User: The target is an Imm33 domain-containing immunity protein from Paraburkholderia: MSRENHPDDAMRTVCARFGATFAGCDMSLKVGISRNVGEGVRPIHGIRLEPEGDTCGWYIWAGEFRDDLDFFVPLHAAHLHQWAPLVVPYLGLARGWRFLITETYEDVWLDPQPPF
The starting nanobody is: EVQLVESGGGLVQPGGSLRLSCAASGFTSTRSHIAWFRQAPGKEREGVSGILLRSGITYYADSVKGRFTISSDNAKNTVYLQMNSLRPEDTAVYYCARLENLFFFSLSEKYFDYWGKGTLVTVSS

Predicted complex (target, then binder):
């Protein structure tokens, strides 16, 4: 039996590892992402908020957080496979969940009172 | 209640070393971010170094990379700043600061909600 390459398998595995309900992510929707995530800057942070409009609710950044108006840019979630594949397994987490990751570190948790 | 107490400041010659300590108490979250800031006379306070306590991930301002090392001893609730190869421009009051539940890697002071009273470091010949 092979379960490799099924789109949801990695996301379900992360959710199970942290005791989270699998919510999934419509990869045709958008995330907010800082440009430096694609440049290899670490650690990478993510937080899932209530989805609005054409977003899936994810906001993803690397390194230092900035509150500039242009800090987050929209990106179709499907493009993360090439742009920042490290984050894709975490996208199935439900709203209120957060991650902090590098190639060798992972922390995933529910934050019921996110900062934004 | 959160309390941060710095110690270890003093007078030192250029090229010397000092180790600062930040004793921290009253935290309720394992996801805390402790950073050192400094303020020289007549200048704005600036970030020096920080550590994300749960992960152990550290970061440094460019001006101190290679000379300063931040570390933590979670059993003692203490964060350290080892300062080597000190220069006169390192003279400042050094503060430790904390942001609970943080998840923002930052050397910008506006994100830090708790501050110690500072410890003076003077580098002079």
């Amino acid at each position: 039996m092979s379960r490799e390459n099924h789109p949801d398998d990695a996301m379900r595995t992360v959710c199970a590892r942290f005791g989270a309900t699998f919510a999934g992510c419509d990869m045709s929707l958008k995330v907010g992402i800082s440009r430096n995530v694609g440049e290899g800057v670490r650690p990478i942070h993510g937080i899932r908020l209530e989805p609005e409009g054409d977003t899936c609710g994810w906001y993803i950044w690397a390194g230092e957080f900035r509150d500039d108006l242009d800090f987050f840019v929209p990106l179709h979630a499907a493009h993360l496979h090439q742009w920042a594949p490290l984050v894709v397994p975490y996208l199935g987490l439900a709203r209120g969940w957060r991650f902090l990751i590098t190639e060798t570190y992972e922390d995933v948790w529910l934050d019921p009172q996110p900062p934004f | 209640e959160v309390q941060l107490v710095e110690s270890g400041g003093g007078l030192v010659q250029p090229g010397g070393s000092l180790r600062l300590s930040c004793a921290a108490s009253g935290f309720t979250s394992t996801r805390s971010h402790i950073a050192w800031f400094r303020q020289a006379p007549g200048k704005e306070r600036e970030g020096v170094s920080g550590i994300l306590l749960r992960s152990g991930i550290t970061y440094y301002a460019d001006s101190v990379k290679g000379r300063f090392t931040i570390s933590s001893d979670n059993a003692k609730n203490t964060v350290y700043l080892q300062m080597n190869s000190l220069r006169p421009e390192d003279t400042a009051v050094y503060y430790c600061a904390r942001l609970e539940n943080l998840f923002f890697f930052s050397l910008s002071e506006k994100y830090f909600d708790y501050w110690g009273k500072g410890t003076l470091v003077t580098v002079s010949s």
How does it sit on the target?

Advisor: Every structure and binding outcome here is computed, not measured. Numbering runs sequentially along each chain.

In the binder's CDR1, R31 forms a salt bridge with target D107 and rests on W109. In CDR2, R54 also pairs with D107, while S55 meets target Y105 and I57 meets target P43.

In CDR3, F103 contacts target H45, R98 and W109, and F104 nestles among target W61, F65, P115 and F116. Binder F105, L107, K110 and Y111 engage the target loop spanning G63 to D67.

User: If we swap in R31M, L52V and K110R, does the binder hold on any differently?

Advisor: Yes, its predicted hold is far weaker. Binder R31 and K110 originally pair with target D107 and D67, while binder L52 grazes L100. The mutant cannot be placed reliably. Methionine cannot form a salt bridge, which may matter, but the three effects are inseparable.

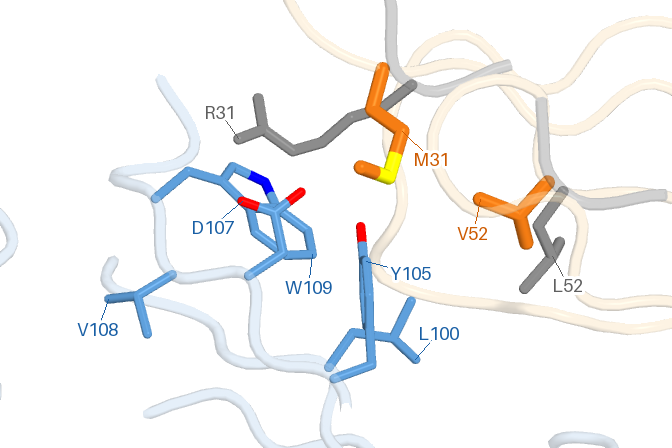
R31M and L52V near target L100, D107 and W109, with old side chains gray, new ones orange and target residues blue. Here and below, any dashes link polar atoms that lie close in one sampled model; the text goes by what most predictions agree on, which may be fewer bonds.

User: Would F105M be a gain or a loss for binding?

Advisor: A predicted gain. Methionine keeps phenylalanine's contact with target G63 and its backbone hydrogen bond to F65, and also reaches P43 and H45. A flexible hydrophobic chain probably fits this patch better than the ring. This mutant becomes the working design.

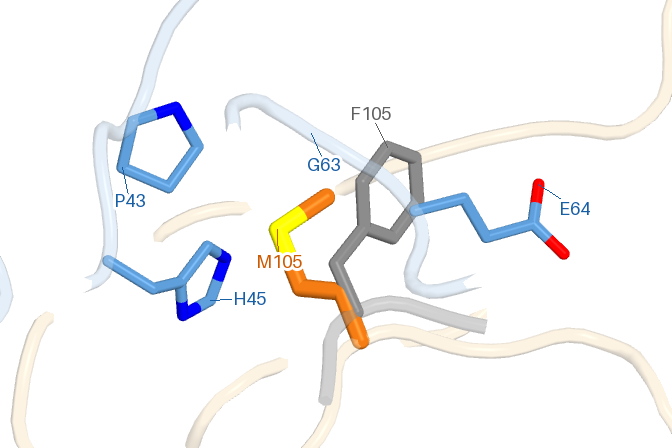
F105M beside target P43, H45, G63 and E64.

User: Would you expect M105K to destabilise the complex?

Advisor: Yes, severe destabilisation is predicted, and no dependable pose emerges. Lysine is flexible too, but its charge may be costly to bury where methionine lies against target P43, H45 and G63.

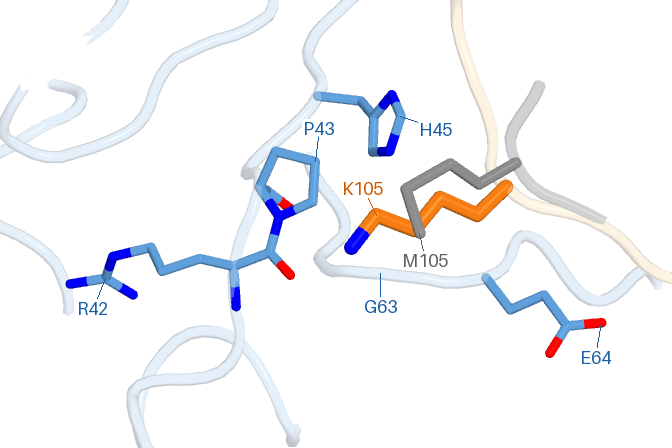
M105K overlaid on the earlier pose, near target R42, P43 and H45.

User: Would a mutant with S55T and I57G outcompete the working design?

Advisor: No, it is predicted to lose badly, and its placement is uncertain. Threonine adds a branch beside target Y105, and glycine removes the side chain resting on target P43. Either could be responsible.

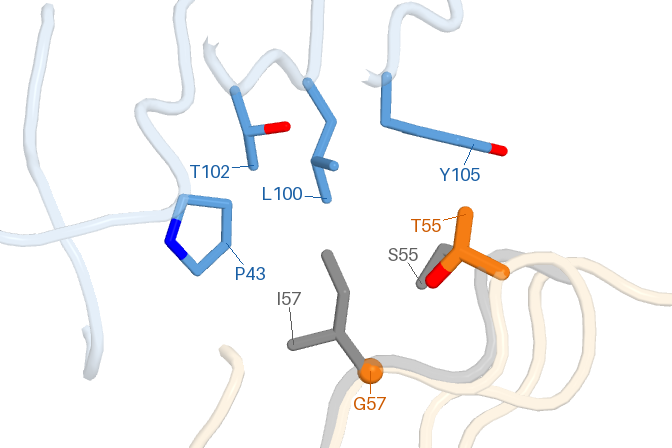
S55T and I57G overlaid on the earlier pose, near target P43 and Y105.

User: Could S55G alone give a tighter hold?

Advisor: No, the modelled hold is much looser. Serine sits against target Y105, whereas the mutant finds no convincing pose. Glycine may sacrifice that contact or make CDR2 too mobile.

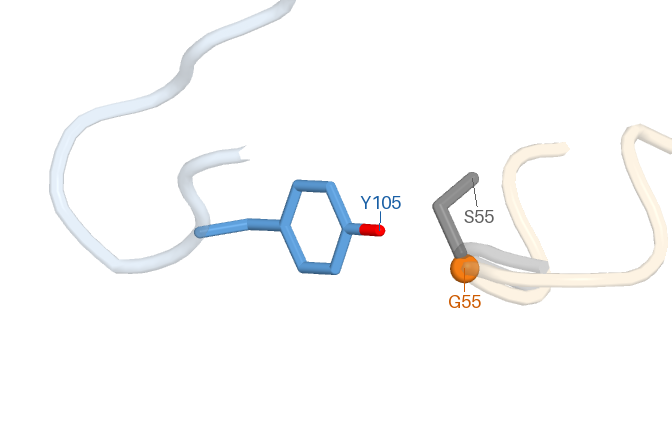
S55G overlaid on the earlier pose, beside target Y105.

User: Can you tell me whether Y111D improves or worsens binding?

Advisor: It greatly worsens predicted binding, leaving no reliable pose. In the working design, binder Y111 only brushes target F65 and D67, so lost contacts hardly explain this. Repulsion between the new aspartate and D67 is one possibility.

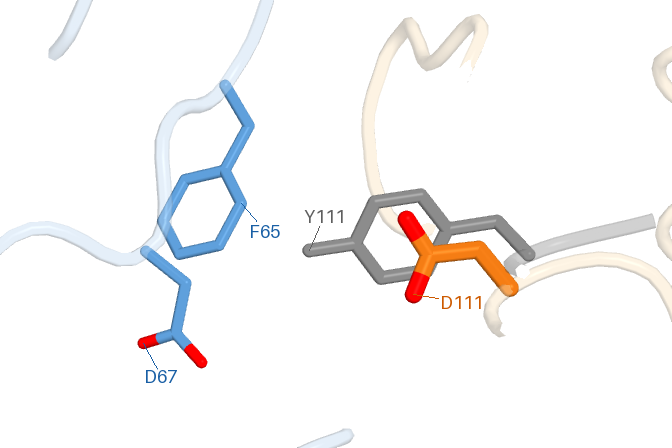
Y111D near target F65 and D67.

User: With T30D, I34M and N101R swapped in, does the binder hold on any differently?

Advisor: Yes, it is predicted to hold on better. None of the original three steadily touches the target, and neither D30 nor M34 does, but R101 hydrogen-bonds to the backbone of target Q113. Binder L102 also gains a backbone hydrogen bond to target R98, and M105 now meets target E64. Arginine's reach plausibly helps, though its contribution is not isolated. All three mutations carry forward.

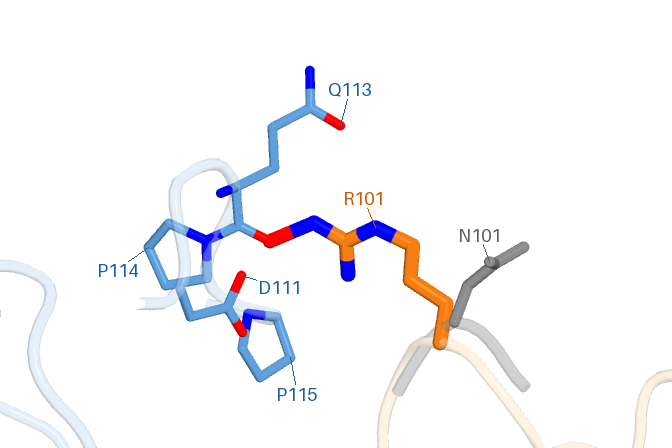
N101R near target D111, Q113 and P115.

User: Would R31N with I57W be a gain or a loss?

Advisor: A large predicted loss, with no trustworthy pose. Asparagine lacks arginine's charge and reach toward target D107 and W109, and tryptophan may be too bulky beside target P43.

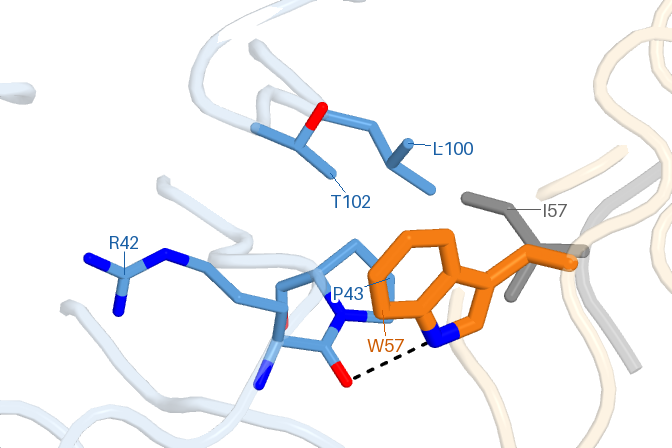
I57W near target R42, P43, L100 and T102.

User: Would you expect M105Y, K110Y and Y111M to destabilise the complex?

Advisor: Yes, the computed complex is far less stable. Binder Y105 keeps methionine's contacts and adds others. However, Y110 loses the salt bridge to target D67, and M111, though still against target F65, loses tyrosine's hydrogen bond to D67. Binder L102 also shifts from target R98 and P115 to W109. Abandoning D67 may outweigh the new contacts.

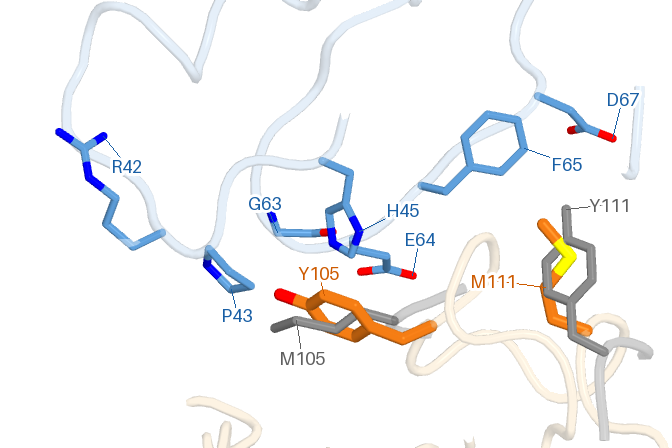
M105Y and Y111M near target P43, H45, F65 and D67.

User: Would a mutant with S55V and L102I outcompete the working design?

Advisor: No, it is expected to fall far behind, and it has no settled placement. Binder S55 normally meets target Y105, while L102 contacts target R98 and P115. Both replacements branch close to the backbone, which might distort either loop.

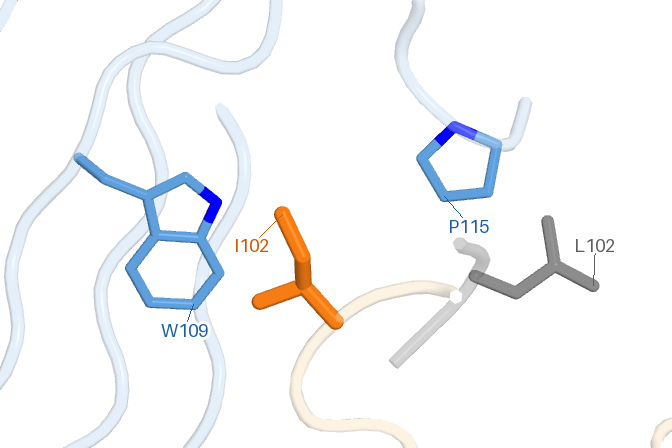
L102I overlaid on the earlier pose, near target W109 and P115.

User: Could R101H with L107A tighten the hold?

Advisor: No, the predicted hold is looser. Histidine only grazes target Q113, losing arginine's hydrogen bond. Alanine preserves leucine's backbone bond to target E64, although binder M105 slips off that residue. Histidine's shorter reach is a plausible cause, but alanine may contribute.

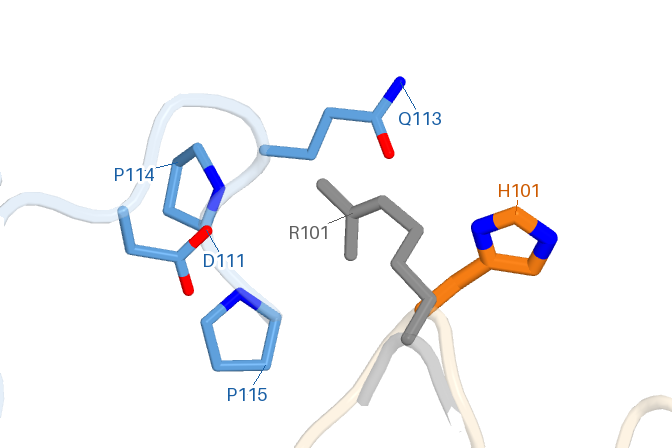
R101H near target D111, Q113 and P115.

User: Does combining S55N, I57P and Y111S improve or worsen binding?

Advisor: It sharply worsens computed binding. The original residues meet target Y105, P43 and the F65/D67 pair, respectively, and the mutant has no credible pose. Proline could bend CDR2, and serine cannot supply tyrosine's ring, but the cause is unresolved.

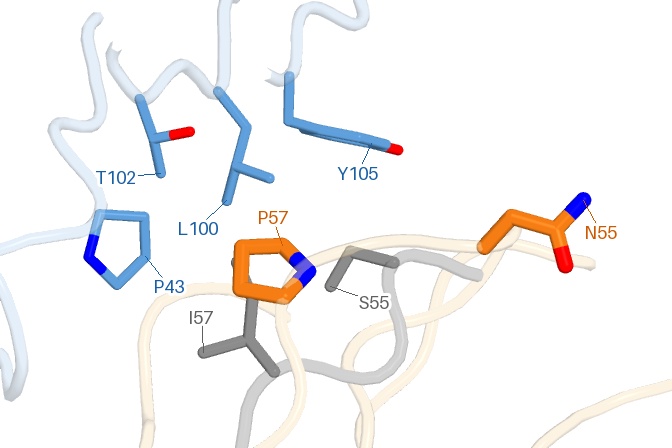
I57P and S55N near target P43 and Y105.

User: If we swap in L102F and F104Q, does the hold change?

Advisor: Yes, it is predicted to weaken. Binder F102 trades target R98 and P115 for H45, L100 and W109, while binder F103 loses W109. Q104 keeps target F65 but gives up W61, P115 and F116. Polar glutamine probably suits that hydrophobic cluster poorly, though either mutation could hurt.

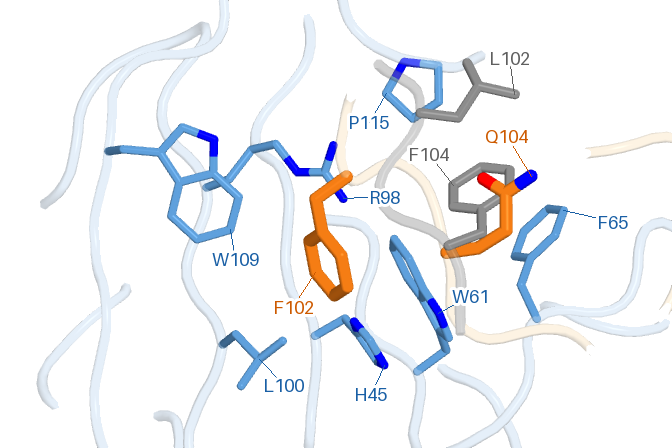
F104Q and L102F among target W61, F65, W109 and P115.

User: Would R31F with I57T be a gain or a loss?

Advisor: A large computed loss, without a dependable pose. Phenylalanine might still lie against target W109 but cannot pair with D107, and threonine offers target P43 less hydrophobic surface than isoleucine.

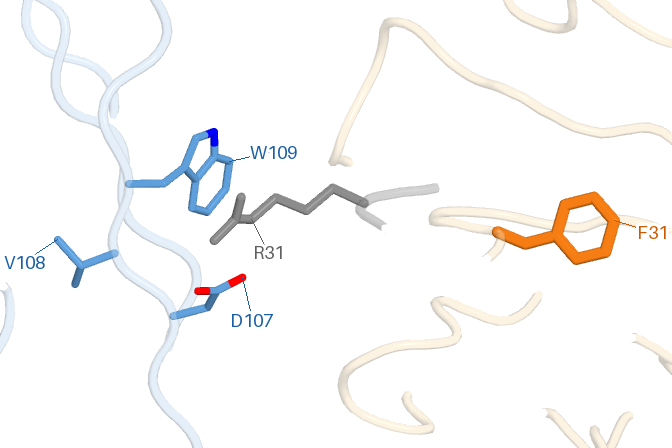
R31F overlaid on the earlier pose, near target D107 and W109.

User: Would you expect L99E and F103M to destabilise the complex?

Advisor: No, the complex is predicted to be stabilised. Binder position 99 has no steady target contact before or after. F103 rests on target L100 and W109, whereas M103 meets P115 and hydrogen-bonds through its backbone to R98. Binder Y59 gains contact with target E64 as L107 loses its bond there. Methionine may let CDR3 settle better, or E99 may act indirectly. Both join the working design.

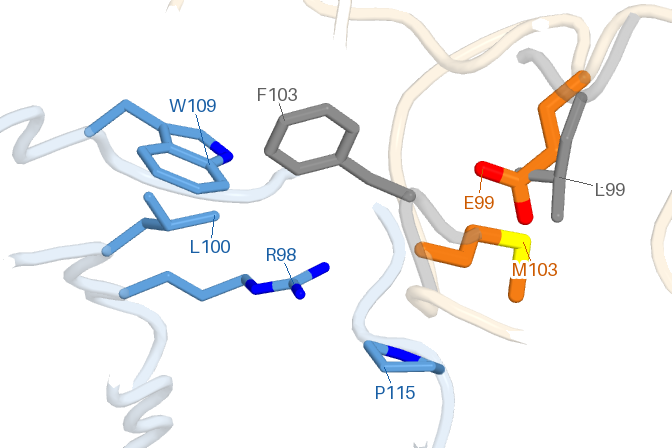
F103M and L99E with target R98, L100, W109 and P115.

User: Would the R31D mutant outcompete the working design?

Advisor: No, it is predicted to lose by a wide margin. Arginine pairs with target D107 and lies against W109, while aspartate makes no steady contact. This lone mutation suggests a need for a long, positive side chain, consistent with the losses in mutants carrying methionine, asparagine or phenylalanine here.

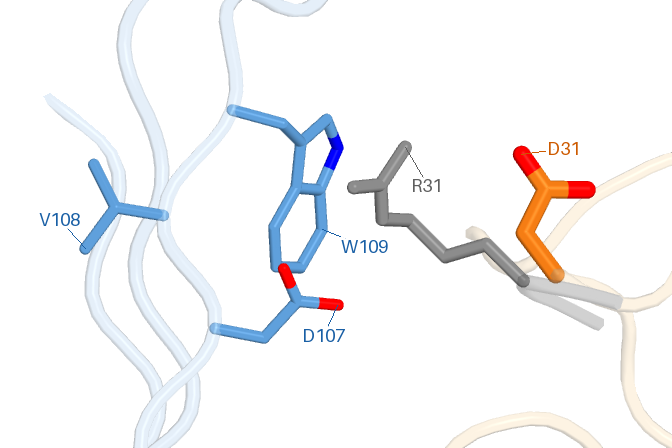
R31D near target D107, V108 and W109.

User: Could S55G, L102V and L107V give a tighter hold?

Advisor: No, the modelled hold is looser. V102 keeps leucine's contacts with target R98 and W109, and V107 skims target E64 as leucine does. G55 largely lets go of target Y105, although binder I57 now touches it. Glycine is a reasonable suspect, given its earlier result alone, but the valines may contribute.

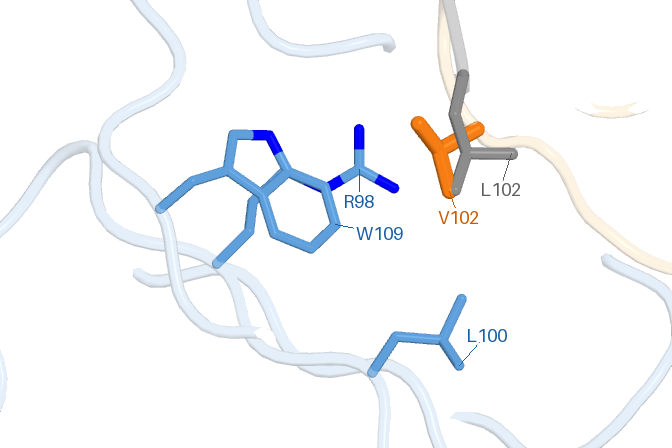
L102V near target R98, L100 and W109.

User: Which design comes out best overall?

Advisor: The one carrying T30D, I34M, L99E, N101R, F103M and F105M. It is predicted to bind far better than the start, with a confidently modelled interface.

Its sequence is: EVQLVESGGGLVQPGGSLRLSCAASGFTSDRSHMAWFRQAPGKEREGVSGILLRSGITYYADSVKGRFTISSDNAKNTVYLQMNSLRPEDTAVYYCAREERLMFMSLSEKYFDYWGKGTLVTVSS

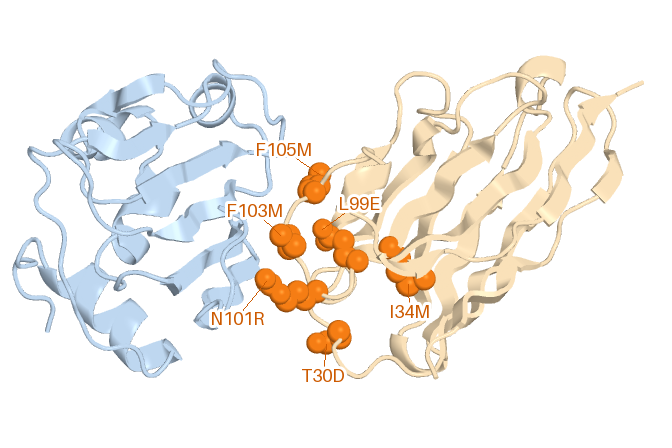
The whole final complex, with the target pale blue, the binder pale orange and side chains that differ from the start as orange spheres.

User: What does this target want from a binder?

Advisor: The predictions favor a hydrophobic CDR3 centre flanked by positive charges. Binder R31 and R54 pair with target D107, R101 with target D111, and K110 with target D67. The evidence is clearest for R31.

In the centre, they favor aromatic F104 against target W61, F65, P115 and F116, and flexible, uncharged M105 beside target P43 and G63. Binder L102 and M103 add packing and backbone bonds to target R98, although support for positions 102 to 104 comes from combined mutations. Around the edge, they favor keeping small S55 against target Y105, hydrophobic I57 against P43 and aromatic Y111 against F65.

The clearest things to avoid are aspartate at binder position 31 or 111, lysine at 105 and glycine at 55, each predicted to weaken binding greatly on its own.